# Designing a minibinder against a Synechococcus DUF98 protein

A tryptophan on a β-strand is the most distinctive residue of this site, which combines strands and helices of a DUF98 domain-containing protein from Synechococcus. All structures and binding effects here are computed, and none is measured.

Target sequence: MLMSDSSPTRHLKSLTGDEVEVDLITMQPETKLPPQCPNGVQDLTAAPYLRRQVWKHCSQGTLMWAESWWNQQTAQEIFHNRNVTIWHNLRRDLVELNRDIDQLGQVQDPRLQERFGRTGPFWSRSYSLFKGGQALTVIREVFSPALERYLDGNSHPGPGEG

Starting binder, 72 residues: MIEVDRFEKGGNTYLKIRYDDDDDDDGGYDTYTVTVDVDDPNILHYILILAIGIPRKDRDEFRRKVRAALAQ

Structure prediction before any mutation:
Amino acid sequence: MLMSDSSPTRHLKSLTGDEVEVDLITMQPETKLPPQCPNGVQDLTAAPYLRRQVWKHCSQGTLMWAESWWNQQTAQEIFHNRNVTIWHNLRRDLVELNRDIDQLGQVQDPRLQERFGRTGPFWSRSYSLFKGGQALTVIREVFSPALERYLDGNSHPGPGEG
Amino acid sequence: MIEVDRFEKGGNTYLKIRYDDDDDDDGGYDTYTVTVDVDDPNILHYILILAIGIPRKDRDEFRRKVRAALAQ
Repeated sequence: MLMSDSSPTRHLKSLTGDEVEVDLITMQPETKLPPQCPNGVQDLTAAPYLRRQVWKHCSQGTLMWAESWWNQQTAQEIFHNRNVTIWHNLRRDLVELNRDIDQLGQVQDPRLQERFGRTGPFWSRSYSLFKGGQALTVIREVFSPALERYLDGNSHPGPGEG
Repeated sequence: MIEVDRFEKGGNTYLKIRYDDDDDDDGGYDTYTVTVDVDDPNILHYILILAIGIPRKDRDEFRRKVRAALAQ
């Protein structure tokens, strides 16, 4: 089975106690950056760009939307075998991966509202992923509110949320 | 390992949170850092979503250290 097992995917599995699957939305070249792309993309990645977007979900529903921006050539080197995960390929060289979280915020988007089954706004974070001091990708993640019940150890979850 | 440092810069107060995770089934490790303004009106929500990046075994420590730093 081919799955993304990046650190966030593994943390979602640990958090929910359920298997997490990844659905590819798009993985396509981009010649220019749209206005909404994360701030670090232009500074840390080189054109020509590749944009990858996925849903991450479990048996209980969709948990997260994730977008990553890459230099195309770097992505081709990383994704040369689509049968293995990004983490698997990077880990083979015993490489320290560093994440610098540089933006926290909210997103309001009808597509996210439809897919999560929840009203917004939705909390988000973006960060740059480094291998040996070199930026590999800039990632933006948007979280379903459903995850919050797993994060508050003494919470009293409300009924009827779906 | 979780480190939470409270510091002041330019008249504002921040938490710098650093997490090192060298234990996973894939044989790798990673580090992440974030700096948050303690006076951000969304501070508690940001701390909640940052916990998503913390493995379950370390979440109680994460919450305790962040709460202690906020109470200072």

The binder's third strand pairs with the target strand running from Glu96 to Ile101, while its first helix lies against the target's Trp123, Phe143 and Leu151. Mutations always refer to the binder.

## 1. Y29L/D30E/T33N

All three positions lie on the pairing strand. Tyr29 hydrogen-bonds to target Glu96, Asp30 to Ser7 and Thr33 to Asp100; Asp30 also forms a salt bridge with Arg99.

Set against the start, this variant is a stronger predicted binder and is carried forward. Leu29 still rests on Glu96, Glu30 adds salt bridges to target Arg10 and Arg91, and Asn33 adds a hydrogen bond to Asn98. Longer polar side chains may reach more partners, though no single mutation can take the credit.

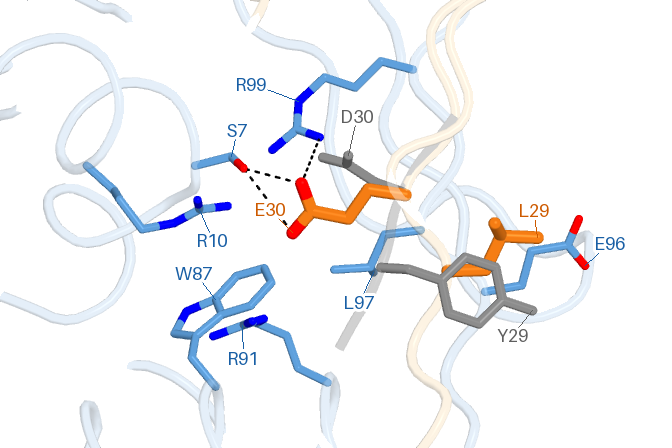
D30E and Y29L near target Ser7, Arg10, Arg91, Glu96 and Arg99, with old side chains gray, new ones orange and target residues blue. The close-ups each come from a single predicted structure, whose polar contacts are dashed; a bond that most other predictions lack is treated as absent in the text.

## 2. N33T/H45F

Binder Asn33 hydrogen-bonds to target Asn98 and Asp100, and His45, on the first helix, leans against Trp123.

The computed verdict is strongly destabilizing for binding, and no reliable complex emerges. Since the starting design docks with Thr33, suspicion falls on Phe45, but it is not tested alone.

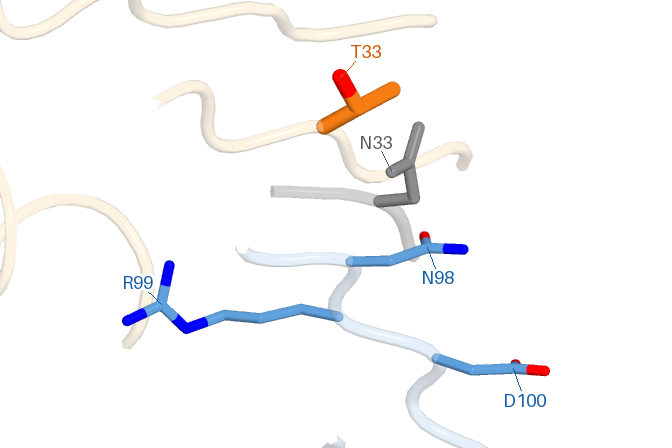
N33T beside target Asn98, Arg99 and Asp100.

## 3. G28D/P55I/R56M

These are binder loop positions. Gly28 grazes target Arg91 and Val95, Pro55 rests on His11, and Arg56 brushes Ser14.

Predicted binding is weaker than for the best design so far. Asp28 gains a salt bridge to Arg91, Ile55 stays on His11 and Met56 makes only glancing contact. Binder Leu50 loses target Leu104, so the new charge pair may not repay changes elsewhere.

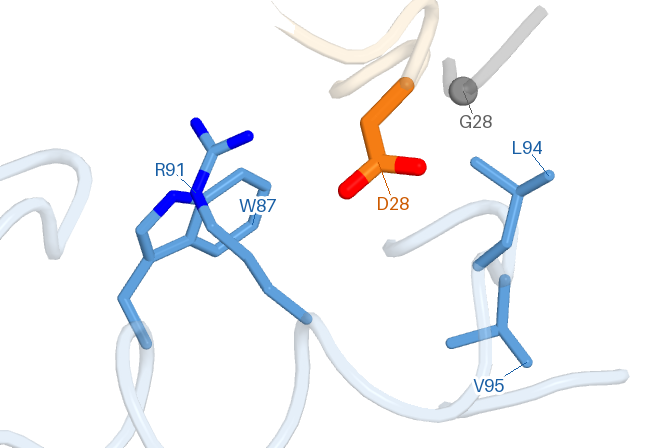
G28D among target Trp87, Arg91, Leu94 and Val95.

## 4. G28I

Binder Gly28, just before the pairing strand, has no side chain to offer nearby target Arg91 and Val95.

Predicted affinity improves, and Ile28 is kept. It nestles against target Trp87, Arg91 and Leu97, while binder Leu29 gains a backbone hydrogen bond to Val95. A branched hydrophobic side chain probably covers this patch and helps extend the strand pairing.

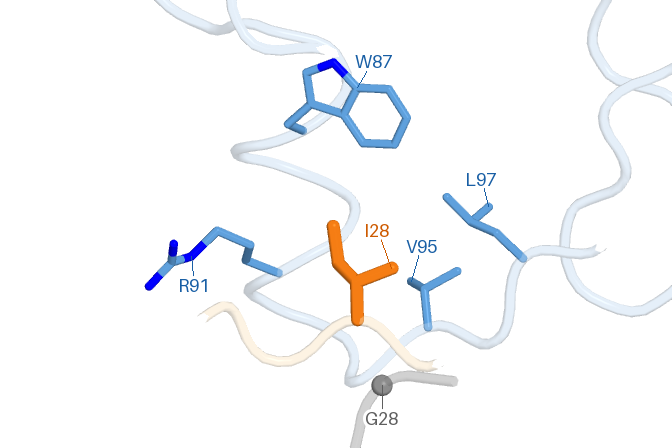
G28I with target Trp87, Arg91, Val95 and Leu97.

## 5. G27L/Y46I

Binder Gly27 skims target Leu94 and Val95. Tyr46, on the first helix, lies across Leu104, Gly105 and Trp123 and hydrogen-bonds to the Leu104 backbone.

Modelled association is heavily disfavored, with no trustworthy placement of the binder. The loop may need glycine's flexibility, or isoleucine may be a poor substitute for a flat ring.

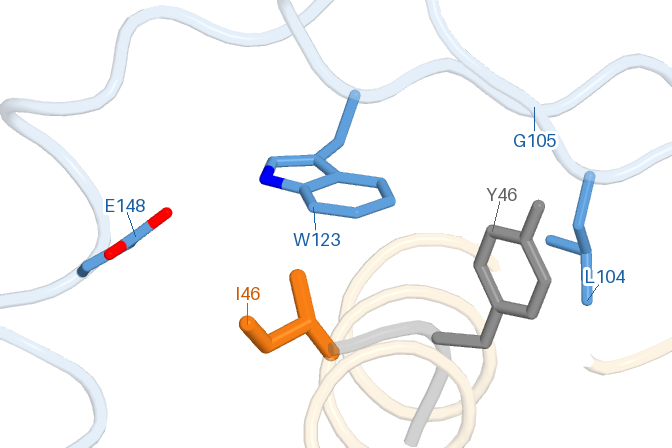
Y46I, laid onto the earlier design's pose, near target Leu104, Gly105 and Trp123.

## 6. T31G

Binder Thr31, midway along the pairing strand, makes backbone hydrogen bonds to target Leu97 and Arg99 and also bonds to Asn98.

This variant is a weaker predicted binder than the best design so far. Gly31 only brushes Leu97 and Asn98, and binder Asn33 loses Asn98 too. Threonine favors β-structure, so flexible glycine probably loosens the pairing.

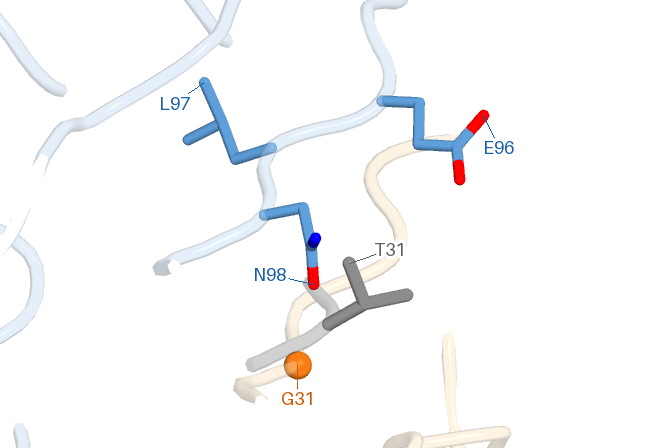
T31G opposite target Glu96, Leu97 and Asn98.

## 7. L29I/Y46F/G53D

Binder Leu29 pairs with target Val95 and Leu97, Tyr46 spans Leu104 to Trp123, and Gly53, on the first helix, sits loosely by His11 and Arg125.

The predicted effect on binding is roughly neutral, and the mutations are not kept. The binder shifts: Ile29 loses Val95, Phe46 moves onto target Ile101, Gln103 and Leu104, and Asp53 forms a salt bridge with Arg125. Gains and losses may cancel.

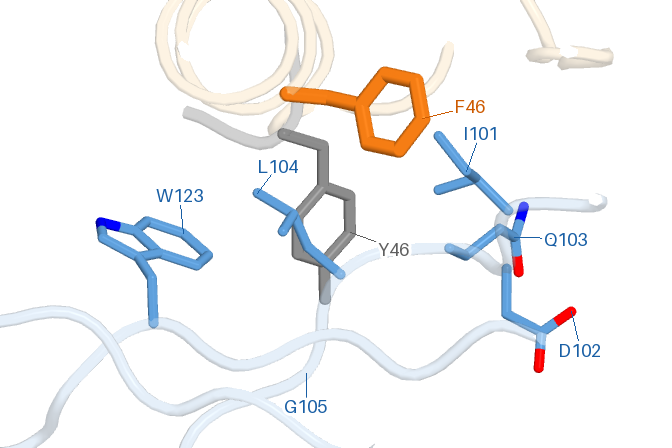
Y46F near target Ile101, Gln103, Leu104 and Trp123.

## 8. D26Y/Y32M

Binder Asp26, in the loop, hardly reaches target Arg10 and Arg91. Tyr32, on the strand, covers Arg99 and Ile101.

Predicted binding strength rises, making this the best design so far. Tyr26 lies against both Arg10 and Arg91, while Met32 keeps only Ile101. Aromatic rings pack well against arginine, a plausible explanation, although Met32 may contribute.

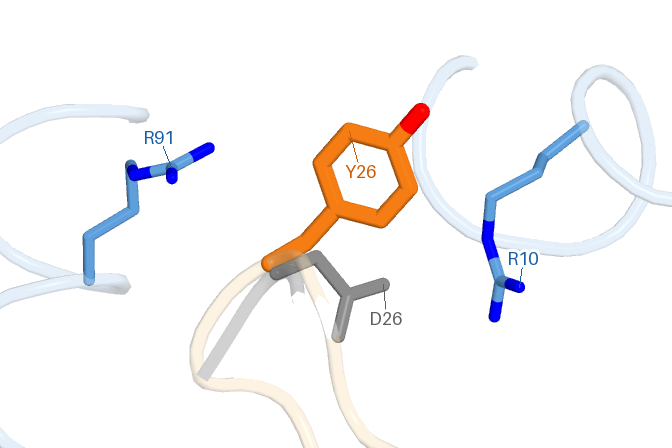
D26Y beside target Arg10 and Arg91.

## 9. I28Q/N33Y/V34Y

Binder Ile28 here contacts target Leu90 and Leu97, Asn33 bonds to Asn98 and Asp100, and Val34 touches Ile101.

Computed affinity worsens sharply. Gln28 moves to target Leu94, Tyr33 keeps the backbone pairing but loses the side-chain hydrogen bonds, and Tyr34 remains on Ile101. Giving up both a hydrophobic anchor and polar partners probably explains the drop.

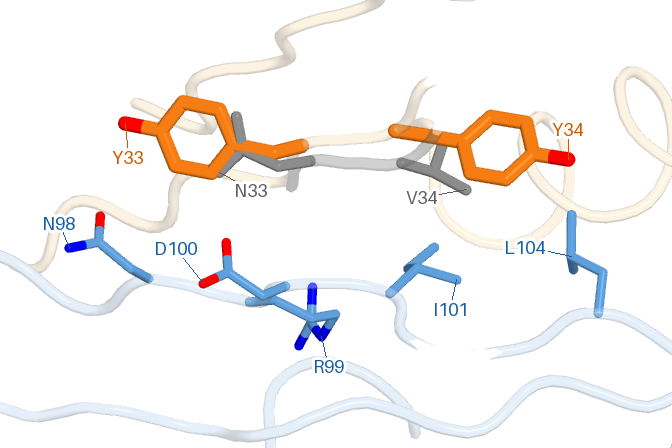
N33Y and V34Y along target Asn98, Arg99, Asp100 and Ile101.

## 10. D24P

Binder Asp24 sits in the acidic loop before the pairing strand and has no lasting target contact.

Association is predicted to be favored over the best design so far, and Pro24 is kept. It makes no steady contact either, and binder Thr31 merely trades its hydrogen bond to target Asn98 for packing. The contacts do not explain the gain; proline may stiffen the loop.

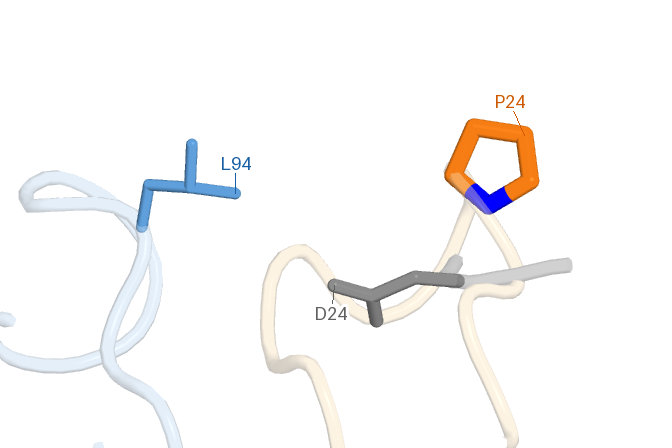
D24P with target Leu94.

## 11. G27E/E30L/L50F

Binder Gly27 grazes target Arg91, Leu94 and Val95. Glu30 bonds to Ser7 and Arg99, and Leu50, on the first helix, meets Leu104.

This variant is a far weaker predicted binder, with no dependable docked structure. Leucine cannot replace Glu30's polar bonds, but losing Gly27 or enlarging Leu50 could also be responsible.

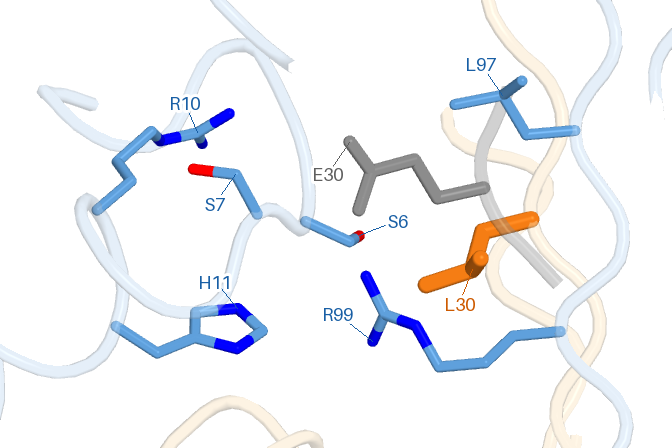
E30L near target Ser7, Arg10, His11 and Arg99.

## 12. N42L/I52V/R63F

Binder Asn42, in a loop, touches target Trp123, and helical Ile52 contacts Phe143 and Leu151. Arg63, on the second helix, hydrogen-bonds to the Leu151 backbone.

The modelled effect is severely destabilizing for binding. Leu42 and Val52 retain their partners, but Phe63 loses the hydrogen bond and settles against target His156. Binder His45 and Leu48 both release target Glu148, suggesting a less well-seated helix.

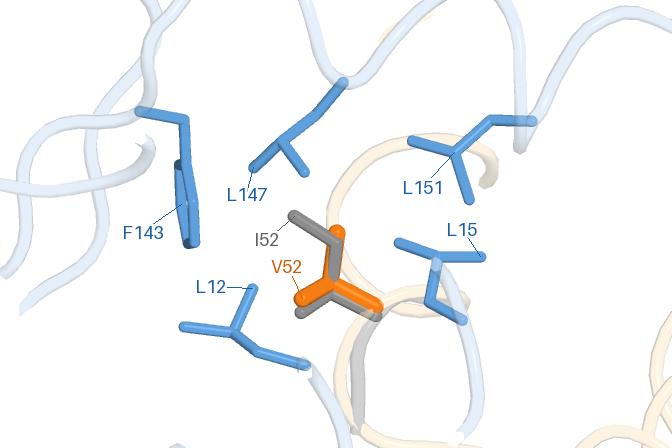
I52V among target Leu15, Phe143, Leu147 and Leu151.

## 13. I49S

Binder Ile49, on the first helix, sits against the rings of target Trp123 and Phe143.

Predicted binding is much weaker than for the best design so far. Ser49 scarcely reaches either ring, binder His45 loses its hydrogen bonds, and Leu50 leaves target Leu104. A small polar residue probably leaves a gap in the hydrophobic center of the interface.

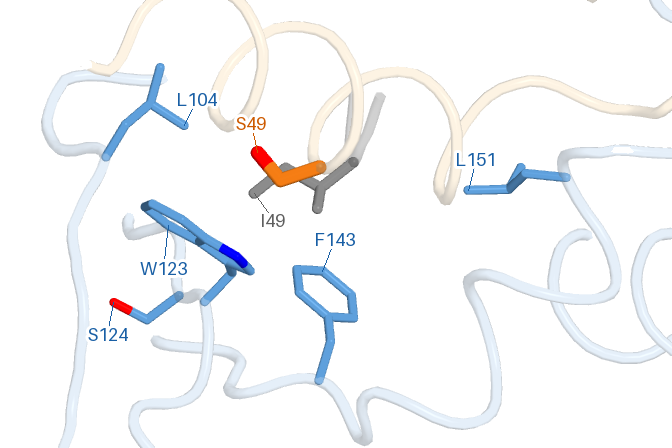
I49S facing target Leu104, Trp123 and Phe143.

## 14. I28E/L48R

Binder Ile28 rests on target Val95 and Leu97, and helical Leu48 on Glu148 and Leu151.

Expected affinity falls steeply. Glu28 forms a salt bridge with target Arg10, and Arg48 with Glu148 and Asp152, but both give up their hydrophobic packing. Exposed charge pairs compete with water and probably cannot make up the loss.

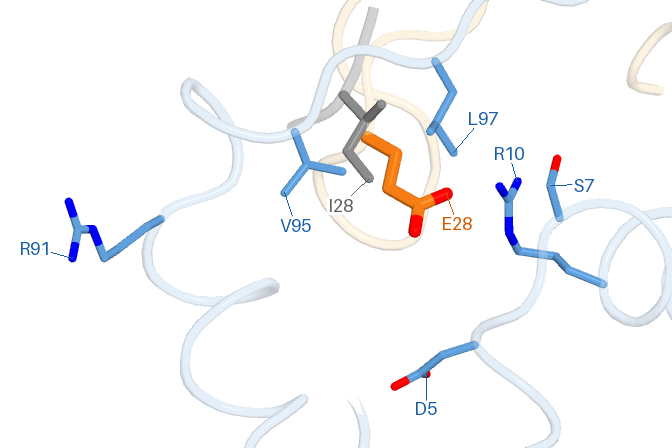
I28E near target Arg10, Arg91, Val95 and Leu97.

## 15. H45M

Binder His45 lies against target Trp123 and hydrogen-bonds to both it and Glu148.

Predicted association is strongly disfavored relative to the best design so far. Met45 keeps the tryptophan contact but makes neither hydrogen bond, and binder Leu50 loses target Leu104. This position seems to need histidine's polar ring, which would also fit the earlier result with phenylalanine.

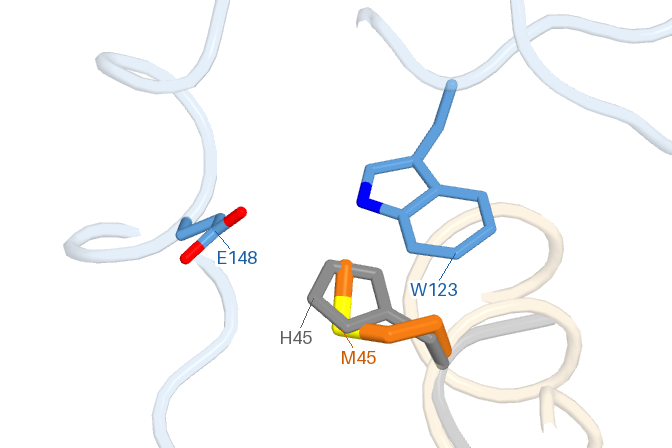
H45M beside target Trp123 and Glu148.

## 16. R18F/V34A/L48R

Binder Arg18, on the second strand, has no persistent target contact. Val34 touches target Ile101, and Leu48 contacts Glu148 and Leu151.

This variant is a weaker predicted binder. Phe18 stays out of the interface, Ala34 still meets Ile101, and Arg48 again exchanges packing for salt bridges to Glu148 and Asp152. That exchange may be costly, though L48R is never tested alone.

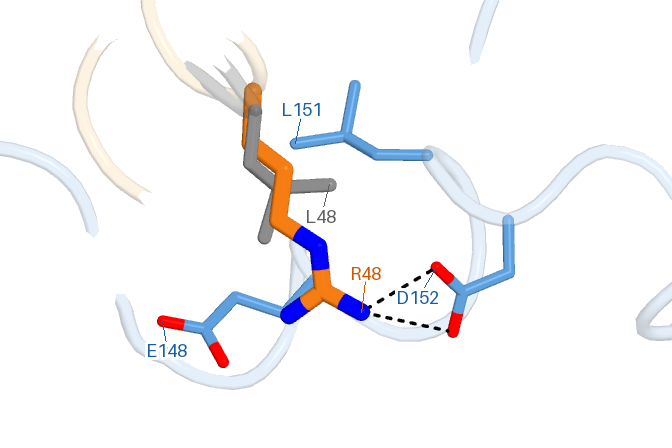
L48R with target Glu148, Leu151 and Asp152.

## What the target wants

The overall best is variant 10, which carries D24P/D26Y/G28I/Y29L/D30E/Y32M/T33N. It docks confidently and is predicted to bind far better than the start.

Final sequence: MIEVDRFEKGGNTYLKIRYDDDDPDYGILETMNVTVDVDDPNILHYILILAIGIPRKDRDEFRRKVRAALAQ

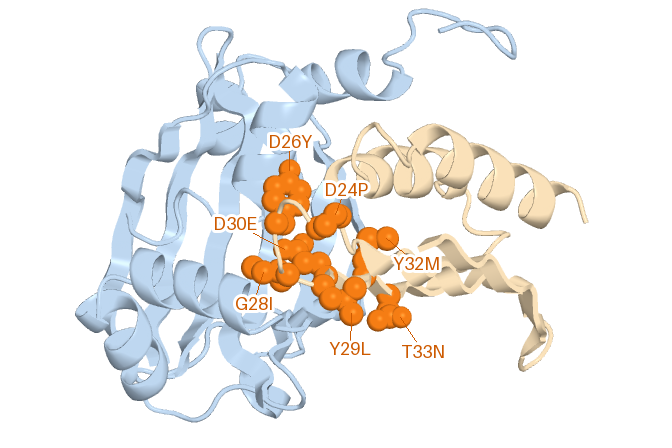
The final complex, with the target pale blue, the binder pale orange and side chains that differ from the start as orange spheres.

The predictions favor a binder strand paired with target Val95 to Ile101, with strand-friendly Thr31 at its center, acidic Glu30 toward Ser7 and Arg99, and polar Asn33 toward Asn98 and Asp100. In the preceding binder loop, they favor Pro24, hydrophobic Ile28 against target Leu97 and, less certainly, aromatic Tyr26 against Arg10.

On the binder's first helix, the clearest predicted needs are hydrophobic Ile49 against target Trp123 and Phe143, and hydrogen-bonding His45 at Trp123 and Glu148. Combined mutations also suggest keeping an aromatic ring at 46 and leucine at 48.

The predictions argue against glycine in the pairing strand, a small polar residue at 49 and a purely hydrophobic one at 45. More tentatively, they discourage replacing Gly27 or trading hydrophobic contacts for surface salt bridges.